# Nanobody variants against a Clostridium ASCH domain-containing protein

Target, an ASCH domain-containing protein from Clostridium: MLHEMKLRSEEFSSVKYNNKIMEVRLNDEKRRKINVGDKIIFYRLPELTESVLVKVKRIYKFLTFKELYDRFPSSYFGYGNLDIYQILNKIYSIYSPRQEKEKGVVAIMFQVEKYK

Starting nanobody, numbered sequentially rather than by an antibody scheme: QVQLQESGGGLVQPGGSLRLSCAASGFTDSDSHMSWVRQAPGEGREWVSVIDDDEPYLYYVDSVKGRFTIARDNVKNTLYLLMDSLKSDDTAVYYCAKLQRRRGFRLSYYWGQGTQVTVSS

The two are predicted to dock like this:
């Protein structure tokens, strides 16, 4: 199955240039439909003219972002120089603790198949 | 029949404010990516701001950060651009754009007809 997701420009660049292999989201309805072996097209915001096709290798679910980010090296997310406090500050600028509690969180590990 | 209708443009002095509106109708897909895109005379299109309920991001081009605010009223199906502290460089036709997925995961945009914003002293 093929899914579409949109990345901020810096996150997209991390996939392309900084060996980012893991994307973190709330475990919402859209993410719950993604399975191992599925493919995702990542589009670069705002124009969506650039894309990267990836294959889903692993899916990891957690109750909190802290548990998730504690489990894996920061390099998997493209955050080679950030500590856990900096990473949590970034993700909580996007998602609220209330959303985290209601939905849980997911890490999607992927492998790049094609740049476009 | 898909329609995007912009309004709220006009002539304003530097430092002034405008609120652009884009009424959307006829869309059947679930993609919530909507944009304001501007084009000044003789120039290419510039993506000004993006809102997307399915992604956690608001986008603003650097030249408008802190001055422009994108907002959406899902009850009225209306997209807004609140423009404050307008500068002459903001003079352009402003288009509302809505992403629509076509068969085969190709992306296309529906465009409104545009509304002229002119900032002059």
């Amino acid at each position: 199955m093929l899914h579409e997701m949109k990345l901020r420009s810096e996150e997209f660049s991390s996939v392309k240039y900084n060996n980012k292999i893991m994307e973190v989201r709330l475990n919402d309805e859209k993410r719950r439909k993604i399975n191992v072996g599925d493919k995702i097209i990542f589009y670069r915001l705002p124009e969506l003219t650039e894309s990267v096709l990836v294959k889903v290798k692993r899916i990891y679910k957690f109750l909190t972002f802290k548990e998730l980010y504690d489990r894996f090296p920061s390099s998997y997310f493209g955050y080679g120089n950030l500590d856990i406090y900096q990473i949590l500050n970034k993700i909580y600028s996007i998602y609220s603790p209330r959303q985290e509690k209601e939905k849980g969180v997911v890490a999607i590990m992927f492998q790049v198949e094609k740049y476009k | 029949q898909v329609q995007l209708q912009e309004s709220g443009g006009g002539l304003v002095q530097p430092g002034g404010s405008l609120r652009l509106s884009c009424a959307a109708s006829g869309f059947t897909d679930s993609d919530s990516h909507m944009s304001w895109v501007r084009q000044a005379p003789g120039e290419g299109r510039e993506w000004v701001s993006v809102i997307d309920d399915d992604e956690p991001y608001l986008y603003y081009v650097d030249s408008v950060k802190g001055r422009f605010t994108i907002a959406r009223d899902n009850v009225k199906n209306t997209l807004y651009l609140l423009m404050d502290s307008l500068k002459s460089d903001d003079t352009a036709v402003y288009y509302c754009a809505k992403l629509q997925r076509r068969r085969g995961f190709r992306l296309s945009y529906y465009w409104g007809q545009g509304t002229q914003v002119t900032v002059s002293s």

All structures, and all gains, losses and ties in binding, are computed rather than measured.

## Step 1: Asp52Asn

Asp52, in the binder's CDR2, rests against target Lys6 and forms a salt bridge with it. Judged against the starting design, Asp52Asn confers essentially no change in predicted binding.

Asn52 still touches Lys6 but cannot pair with its charge. New salt bridges from binder Asp54 and Glu55 to target Lys30 and Arg31, respectively, may offset the loss. The starting design is kept.

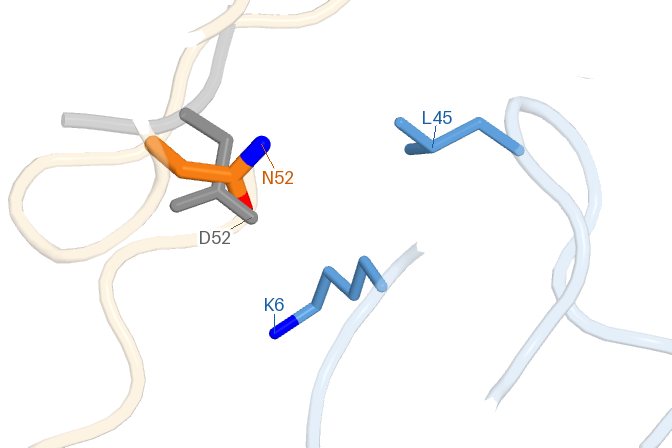
Asp52Asn near target Lys6 and Leu45, with the old side chain in gray, the new one in orange and target residues in blue. The close-ups each come from a single predicted structure, whose polar contacts are dashed; only those that persist from model to model count as bonds in the text.

## Step 2: Asp31Lys/Leu99Met

Asp31 in CDR1 forms a salt bridge with target Lys6, and Leu99 in CDR3 lies against target Leu48. With Asp31Lys/Leu99Met in place, the binder is predicted to roughly match the starting design.

Lys31 makes no lasting contact, while Met99 takes over the hydrophobic contact with Leu48. The salt bridge seems dispensable, unless the methionine masks its loss. Neither mutation is kept.

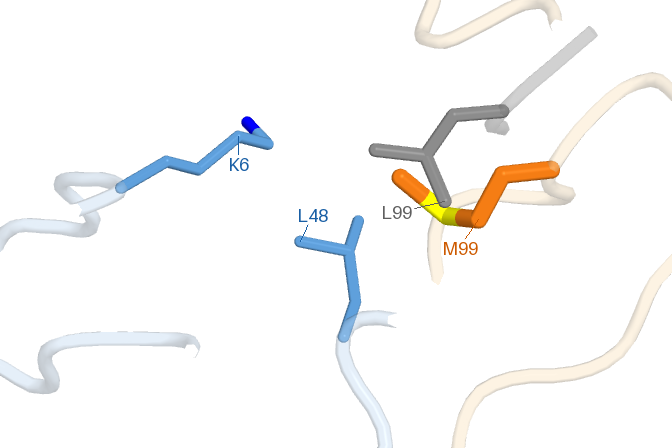
Leu99Met with target Lys6 and Leu48.

## Step 3: Asp31Ile

Binder Asp31, a charge partner of target Lys6, now becomes a branched hydrophobic residue. What is modeled in this case is Asp31Ile alone, and it appears to impair binding.

The binder cannot be placed reliably, so contacts offer no explanation. Since lysine is tolerated in step 2, losing polarity may matter more than losing the negative charge. Asp31 stays.

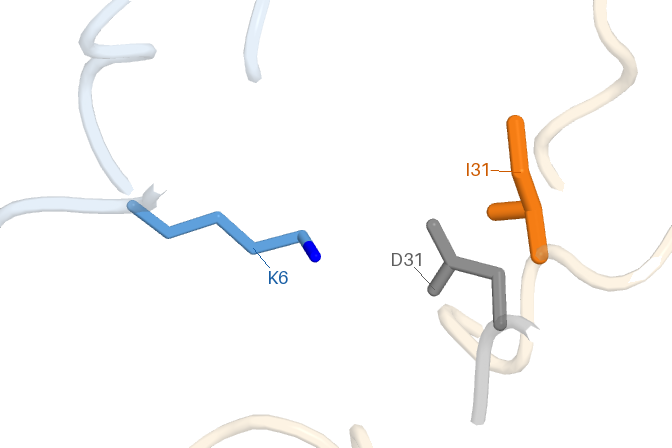
Asp31Ile with target Lys6.

## Step 4: Ser32Arg/His33Tyr

In CDR1, Ser32 has no stable contact, while His33 sits against target Lys6 and Leu48 and hydrogen-bonds to the backbone of target Pro46. Note that Ser32Arg/His33Tyr is expected to strengthen the complex greatly.

Arg32 also lacks a stable contact, and Tyr33 has the same partners as the histidine. The larger ring may fill the space better and bring its hydroxyl closer to the target backbone, though an indirect effect of Arg32 cannot be excluded. Both mutations are carried forward in the best design so far.

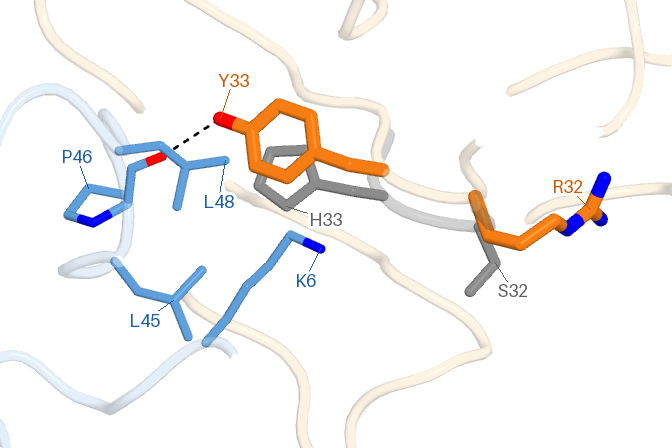
Ser32Arg/His33Tyr with target Lys6, Leu45, Pro46 and Leu48.

## Step 5: Tyr33Met/Phe105Tyr

Binder Tyr33 touches target Lys6 and Leu48 and bonds to the Pro46 backbone. Phe105 in CDR3 now lies on target Leu2 and Ile41, its backbone hydrogen-bonded to target Tyr43. Tyr33Met/Phe105Tyr registers as a predicted regression from the best design so far.

Met33 contacts target Lys6, Leu45 and Leu48 but loses the hydrogen bond, and Tyr105 only grazes target Glu4 and Tyr43. Either loss could be responsible, and the pair is dropped.

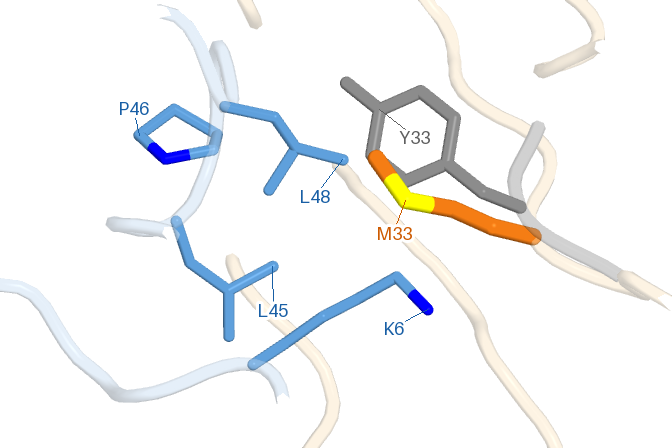
Tyr33Met with target Lys6, Leu45, Pro46 and Leu48.

## Step 6: Tyr33His/Phe105Leu

The same two binder rings change: Tyr33, which meets target Lys6, Pro46 and Leu48, and Phe105, which meets target Leu2, Ile41 and Tyr43. If we introduce Tyr33His/Phe105Leu, the prediction is looser binding than in the best design so far.

His33 retains only Leu48, and Leu105 has no persistent partner. Both smaller side chains probably fall short of surfaces that the larger rings reach. Neither is adopted.

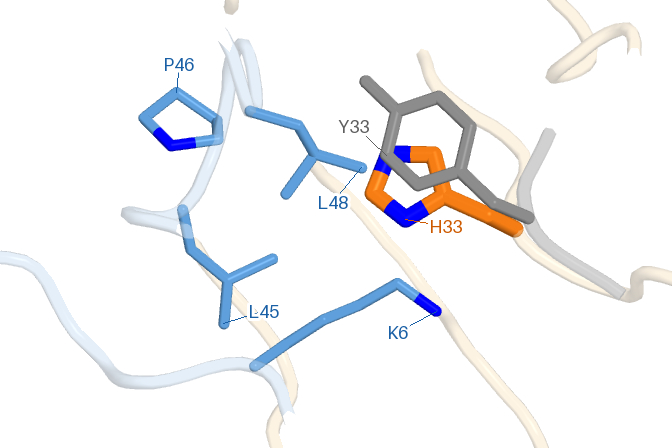
Tyr33His with target Lys6, Leu45, Pro46 and Leu48.

## Step 7: Tyr33His/Leu107Arg

Binder Tyr33, with its hydrogen bond to target Pro46, changes along with CDR3 Leu107, which nestles against target Tyr43 and Leu48. Judged against the best design so far, Tyr33His/Leu107Arg confers sharply diminished binding in the model.

His33 touches target Lys6 and Leu48 without the hydrogen bond. Arg107 forms a salt bridge with target Glu4 and both touches and hydrogen-bonds to Tyr43, but leaves Leu48. The new polar contacts seem a poor trade for hydrophobic cover and the Pro46 bond, although the cost cannot be divided between the mutations. Both are discarded.

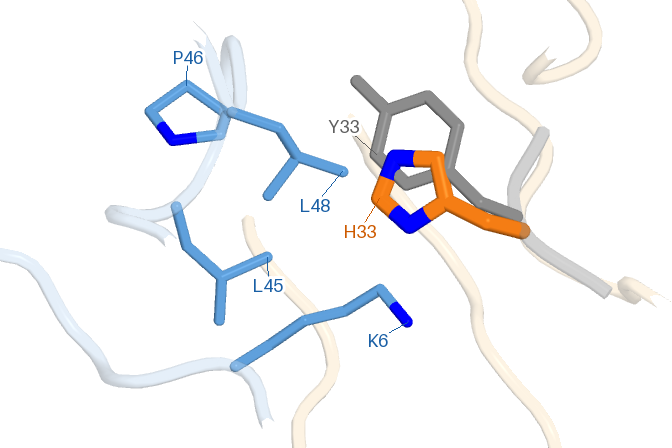
Tyr33His beside target Lys6, Leu45, Pro46 and Leu48.

## Step 8: Arg103Pro/Tyr109Phe

In CDR3, Arg103 has no regular partner, and Tyr109 hydrogen-bonds to the backbone of target Glu47. With Arg103Pro/Tyr109Phe in place, the modeled binder appears to match the best design so far.

Pro103 likewise finds no partner, and Phe109, lacking the hydroxyl, only brushes target Glu47 and Leu48. This suggests that the hydrogen bond adds little and that the loop can accommodate proline. The pair is not carried forward.

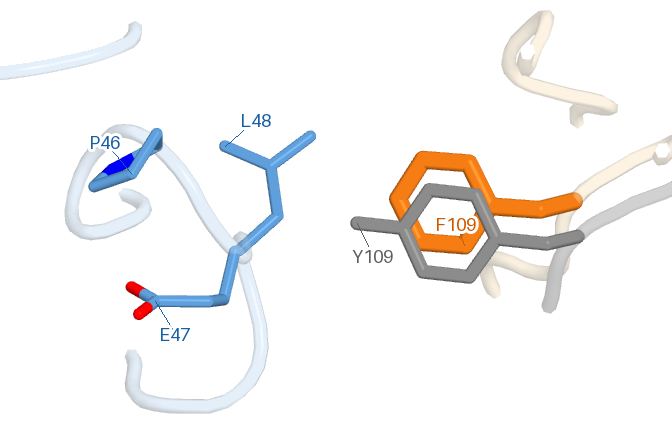
Tyr109Phe with target Pro46, Glu47 and Leu48.

## Step 9: Gln100Arg/Phe105Tyr

Gln100 in CDR3 makes no sustained contact, while binder Phe105 covers target Leu2 and Ile41 and bonds through its backbone to target Tyr43. The change modeled here is Gln100Arg/Phe105Tyr, and it appears to leave binding about where it is.

Arg100 does not engage the target, and Tyr105 reproduces the phenylalanine's contacts. Either ring seems able to serve, which points toward Tyr33Met as the likelier liability in step 5. The step 4 design stands.

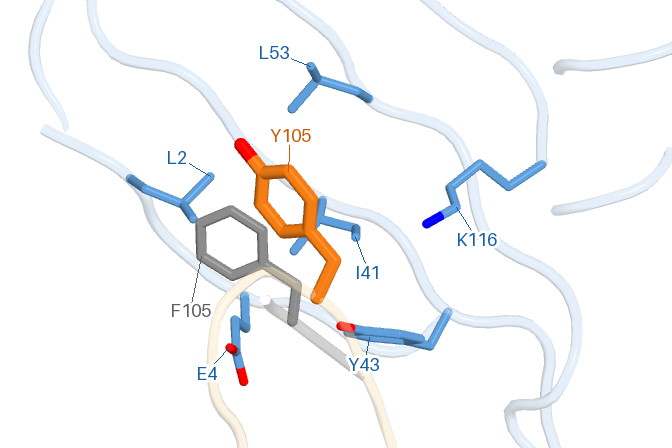
Phe105Tyr with target Leu2, Glu4, Ile41, Tyr43, Leu53 and Lys116.

## Step 10: Tyr109Gln

Binder Tyr109, hydrogen-bonded to the backbone of target Glu47, gives way to a smaller, flexible amide. Tyr109Gln is expected to leave the complex about as strong as that of the best design so far.

Gln109 scarcely reaches Glu47. Elsewhere, binder Trp47 loses contact with target Pro46 as binder Tyr57 gains it, among other shifts. Neither the ring nor the hydrogen bond at position 109 seems essential, but Tyr109 is retained.

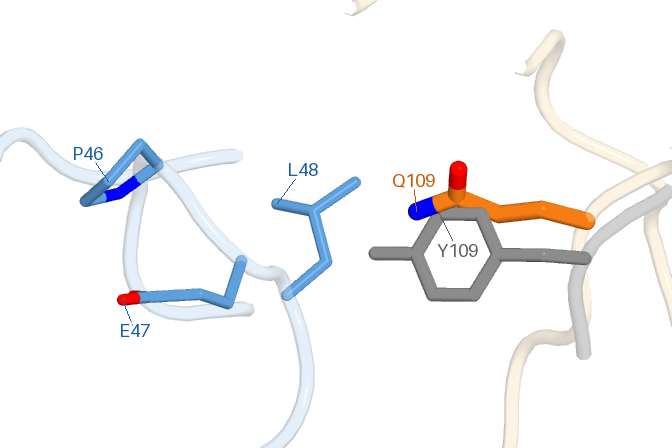
Tyr109Gln with target Pro46, Glu47 and Leu48.

## Step 11: Tyr33Met/Tyr59Trp

Both binder tyrosines engage target Pro46: Tyr33 bonds to its backbone, and Tyr59 in CDR2 leans against it. For Tyr33Met/Tyr59Trp, the computed result is a large regression from the best design so far.

Met33 again touches target Lys6, Leu45 and Leu48 without a hydrogen bond, and Trp59 stays on Pro46. Binder Asp52 also stops packing against Lys6. The missing bond is a plausible cause, and the bulk of tryptophan may add to the penalty. Both tyrosines stay.

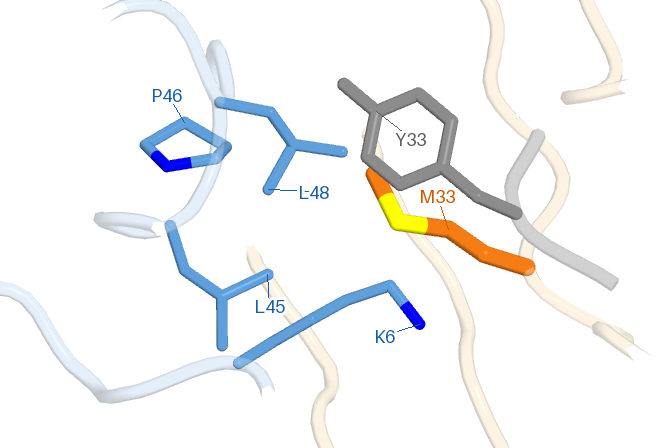
Tyr33Met beside target Lys6, Leu45, Pro46 and Leu48.

## Step 12: Arg101Leu/Phe105Tyr

In CDR3, Arg101 forms a salt bridge with target Glu4, and Phe105 contacts target Leu2, Ile41 and Tyr43. If we introduce Arg101Leu/Phe105Tyr, predicted binding holds about level with the best design so far.

Leu101 rests against Glu4 with no charge pairing, and Tyr105 preserves the existing contacts. The salt bridge looks replaceable by simple packing, at least in this combination. Neither mutation is taken up.

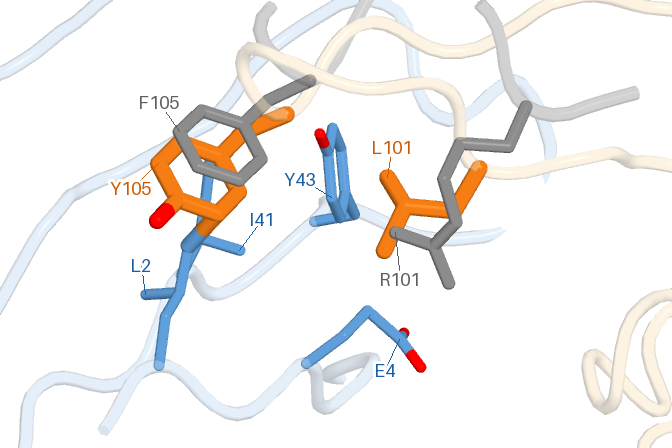
Arg101Leu/Phe105Tyr with target Leu2, Glu4, Ile41 and Tyr43.

## Step 13: Asp31Phe

In the best design so far, binder Asp31 lies near the like charge of target Glu4. Judged against that design, Asp31Phe confers greatly diminished predicted binding.

Phe31 removes the possible repulsion but finds no lasting contact, so the contacts do not explain the drop. As with isoleucine, a hydrophobic side chain may be poorly suited to this spot or may alter the shape of CDR1. Asp31 remains.

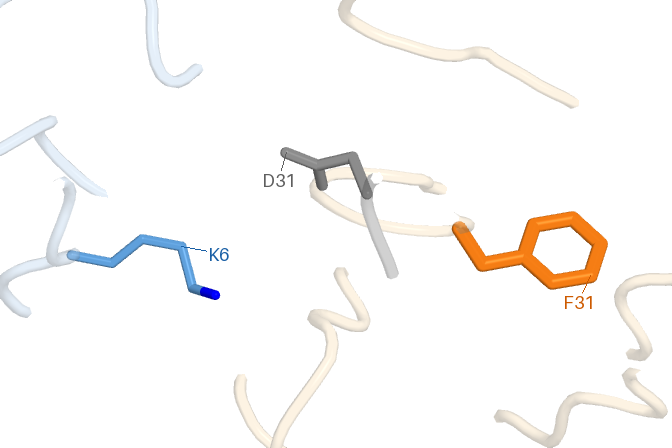
Asp31Phe with target Lys6.

## Step 14: Tyr59Phe/Tyr109Arg

Binder Tyr59 sits on target Pro46, and binder Tyr109 bonds to the backbone of target Glu47. With Tyr59Phe/Tyr109Arg in place, the binder is predicted to underperform the best design so far.

Phe59 and Arg109 each preserve the old interaction, leaving the cause unclear. Position 109 tolerates other substitutions, so the Tyr59 hydroxyl may matter, but a positive charge at 109 could equally be unfavorable. The pair is set aside.

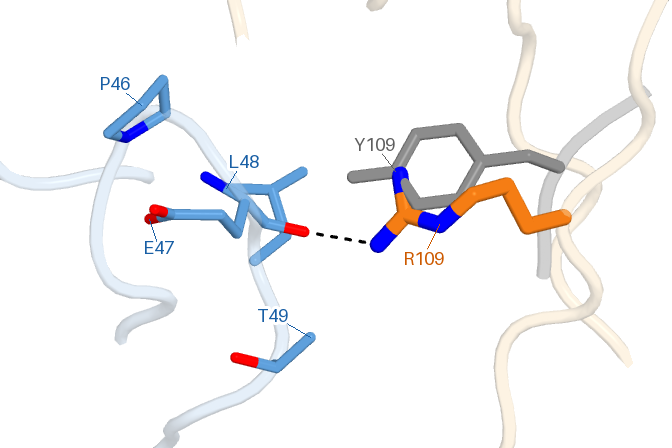
Tyr109Arg with target Pro46, Glu47, Leu48 and Thr49.

## Step 15: Phe105Tyr/Tyr109Phe

A hydroxyl is added to binder Phe105, on target Leu2 and Ile41, and removed from binder Tyr109, which bonds to target Glu47. When Phe105Tyr/Tyr109Phe is modeled, it appears to leave binding largely unaffected.

Tyr105 has no stable contact this time, while Phe109 settles against target Leu48. That packing may compensate, or the contacts at position 105 may contribute only modestly. The step 4 design is still the best so far.

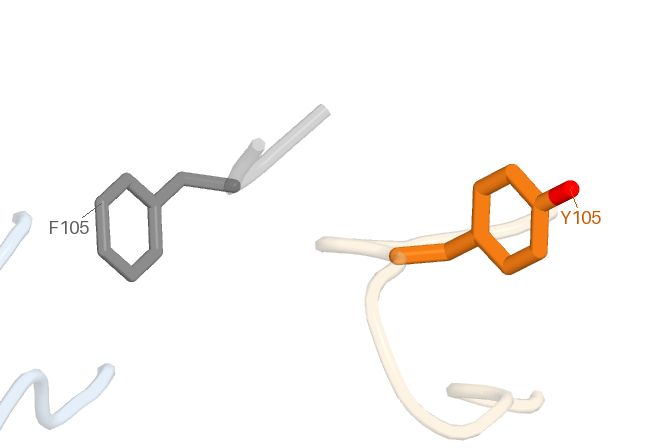
Phe105Tyr, with the old binder overlaid on the new pose and no target residue near enough to draw.

## Step 16: Asp52Ala/Arg101Phe

Binder Asp52 and Arg101 form salt bridges with Lys6 and Glu4, respectively, on a strand of the target. Note that Asp52Ala/Arg101Phe is expected to weaken the complex severely.

Ala52 loses touch with the target, while Phe101 spreads over target Glu4, Lys6 and Tyr43. Binder Asp54 and Glu55 both end up near the negative charge of Glu4. Each bridge has been lost separately without harm, so the trouble may lie in losing both, in the repulsion, or in the fit of these particular replacements. Both are rejected.

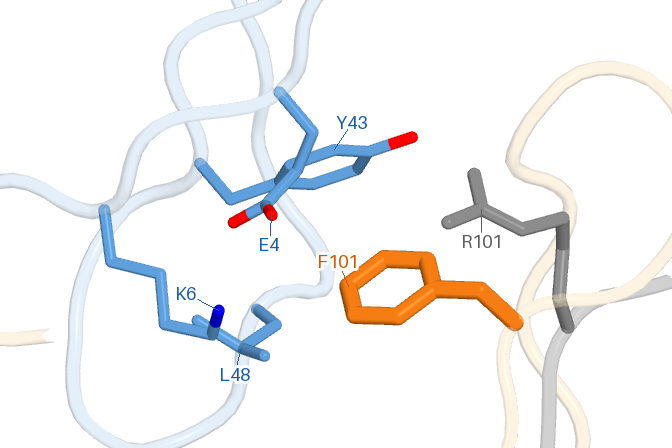
Arg101Phe with target Glu4, Lys6, Tyr43 and Leu48.

## Step 17: Asp52Tyr/Arg101Tyr

The same binder residues, paired with target Lys6 and Glu4, both become tyrosine. Asp52Tyr/Arg101Tyr comes out as a steep predicted regression from the best design so far.

No dependable binding arrangement emerges, so new contacts cannot be described. Two large rings might crowd the target strand while removing both charge pairs. Neither mutation goes forward.

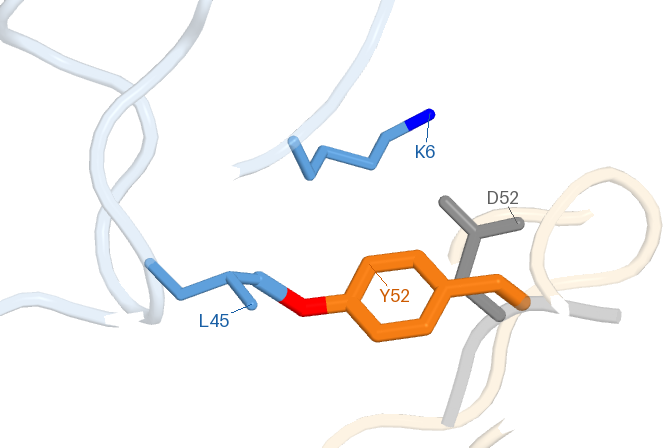
Asp52Tyr with target Lys6 and Leu45.

## Step 18: Asp52Asn

Binder Asp52 still touches target Lys6 and pairs with its charge, now in a design carrying Arg32 and Tyr33. If we introduce Asp52Asn here, the prediction is tighter binding than in the best design so far.

The binder shifts, leaving Asn52 only lightly in touch with Lys6. Binder Asp54 gains packing and a salt bridge with target Lys30, though it also nears the like charge of target Asp28. Binder Asp31 escapes target Glu4, while binder Val50 leaves target Pro46 and binder Glu55 loses its bond to the Lys6 backbone. The benefit probably comes from this overall repositioning. Because the same mutation is neutral in step 1, its value seems to depend on the altered CDR1. Asn52 is kept.

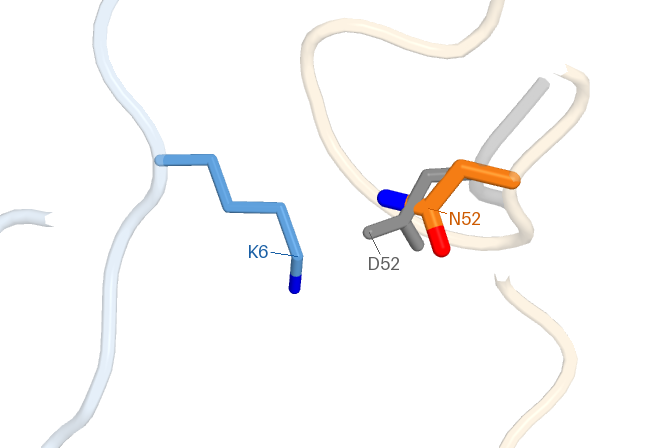
Asp52Asn with target Lys6.

## The resulting design

The best design overall carries Ser32Arg/His33Tyr/Asp52Asn: QVQLQESGGGLVQPGGSLRLSCAASGFTDSDRYMSWVRQAPGEGREWVSVINDDEPYLYYVDSVKGRFTIARDNVKNTLYLLMDSLKSDDTAVYYCAKLQRRRGFRLSYYWGQGTQVTVSS

It is predicted to bind far better than the starting design, with moderate confidence in the modeled interface.

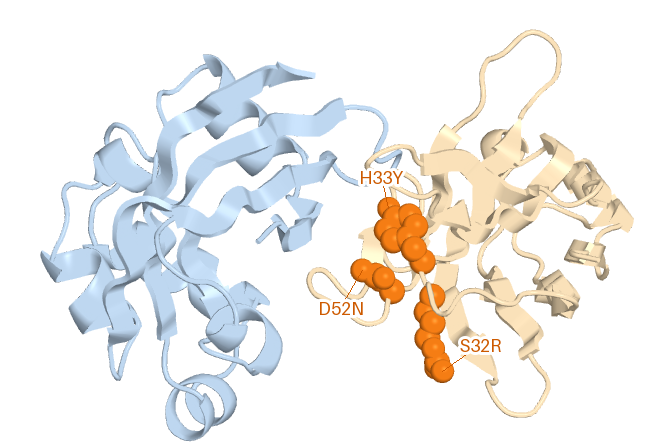
The whole complex, with the target in pale blue, the binder in pale orange and the Ser32Arg/His33Tyr/Asp52Asn side chains as orange spheres.

## What this target wants from a binder

The predictions favor aromatic and hydrophobic side chains around the target loop from Leu45 to Leu48. Binder Tyr33 combines packing there with a hydrogen bond to the Pro46 backbone, and every variant that replaces it fares worse, though always alongside a second mutation. Its companion Arg32 is never tested alone. Binder Trp47, in the framework, and Tyr59 cover target Pro46, while binder Leu99 and Leu107 cover target Leu48.

In CDR2, the predictions favor a small neutral amide at position 52 once Arg32 and Tyr33 are present, with the acidic Asp54 facing target Lys30 and Arg31. CDR3 is more permissive. Within the combinations tried, it accepts methionine at 99, arginine at 100, leucine at 101, proline at 103, tyrosine at 105, and phenylalanine or glutamine at 109.

The clearest thing to avoid is a bulky hydrophobic residue at binder position 31. Paired mutations also argue, less directly, against replacing Tyr59, placing leucine at 105 or arginine at 107 or 109, and combining alanine or tyrosine at 52 with an aromatic residue at 101.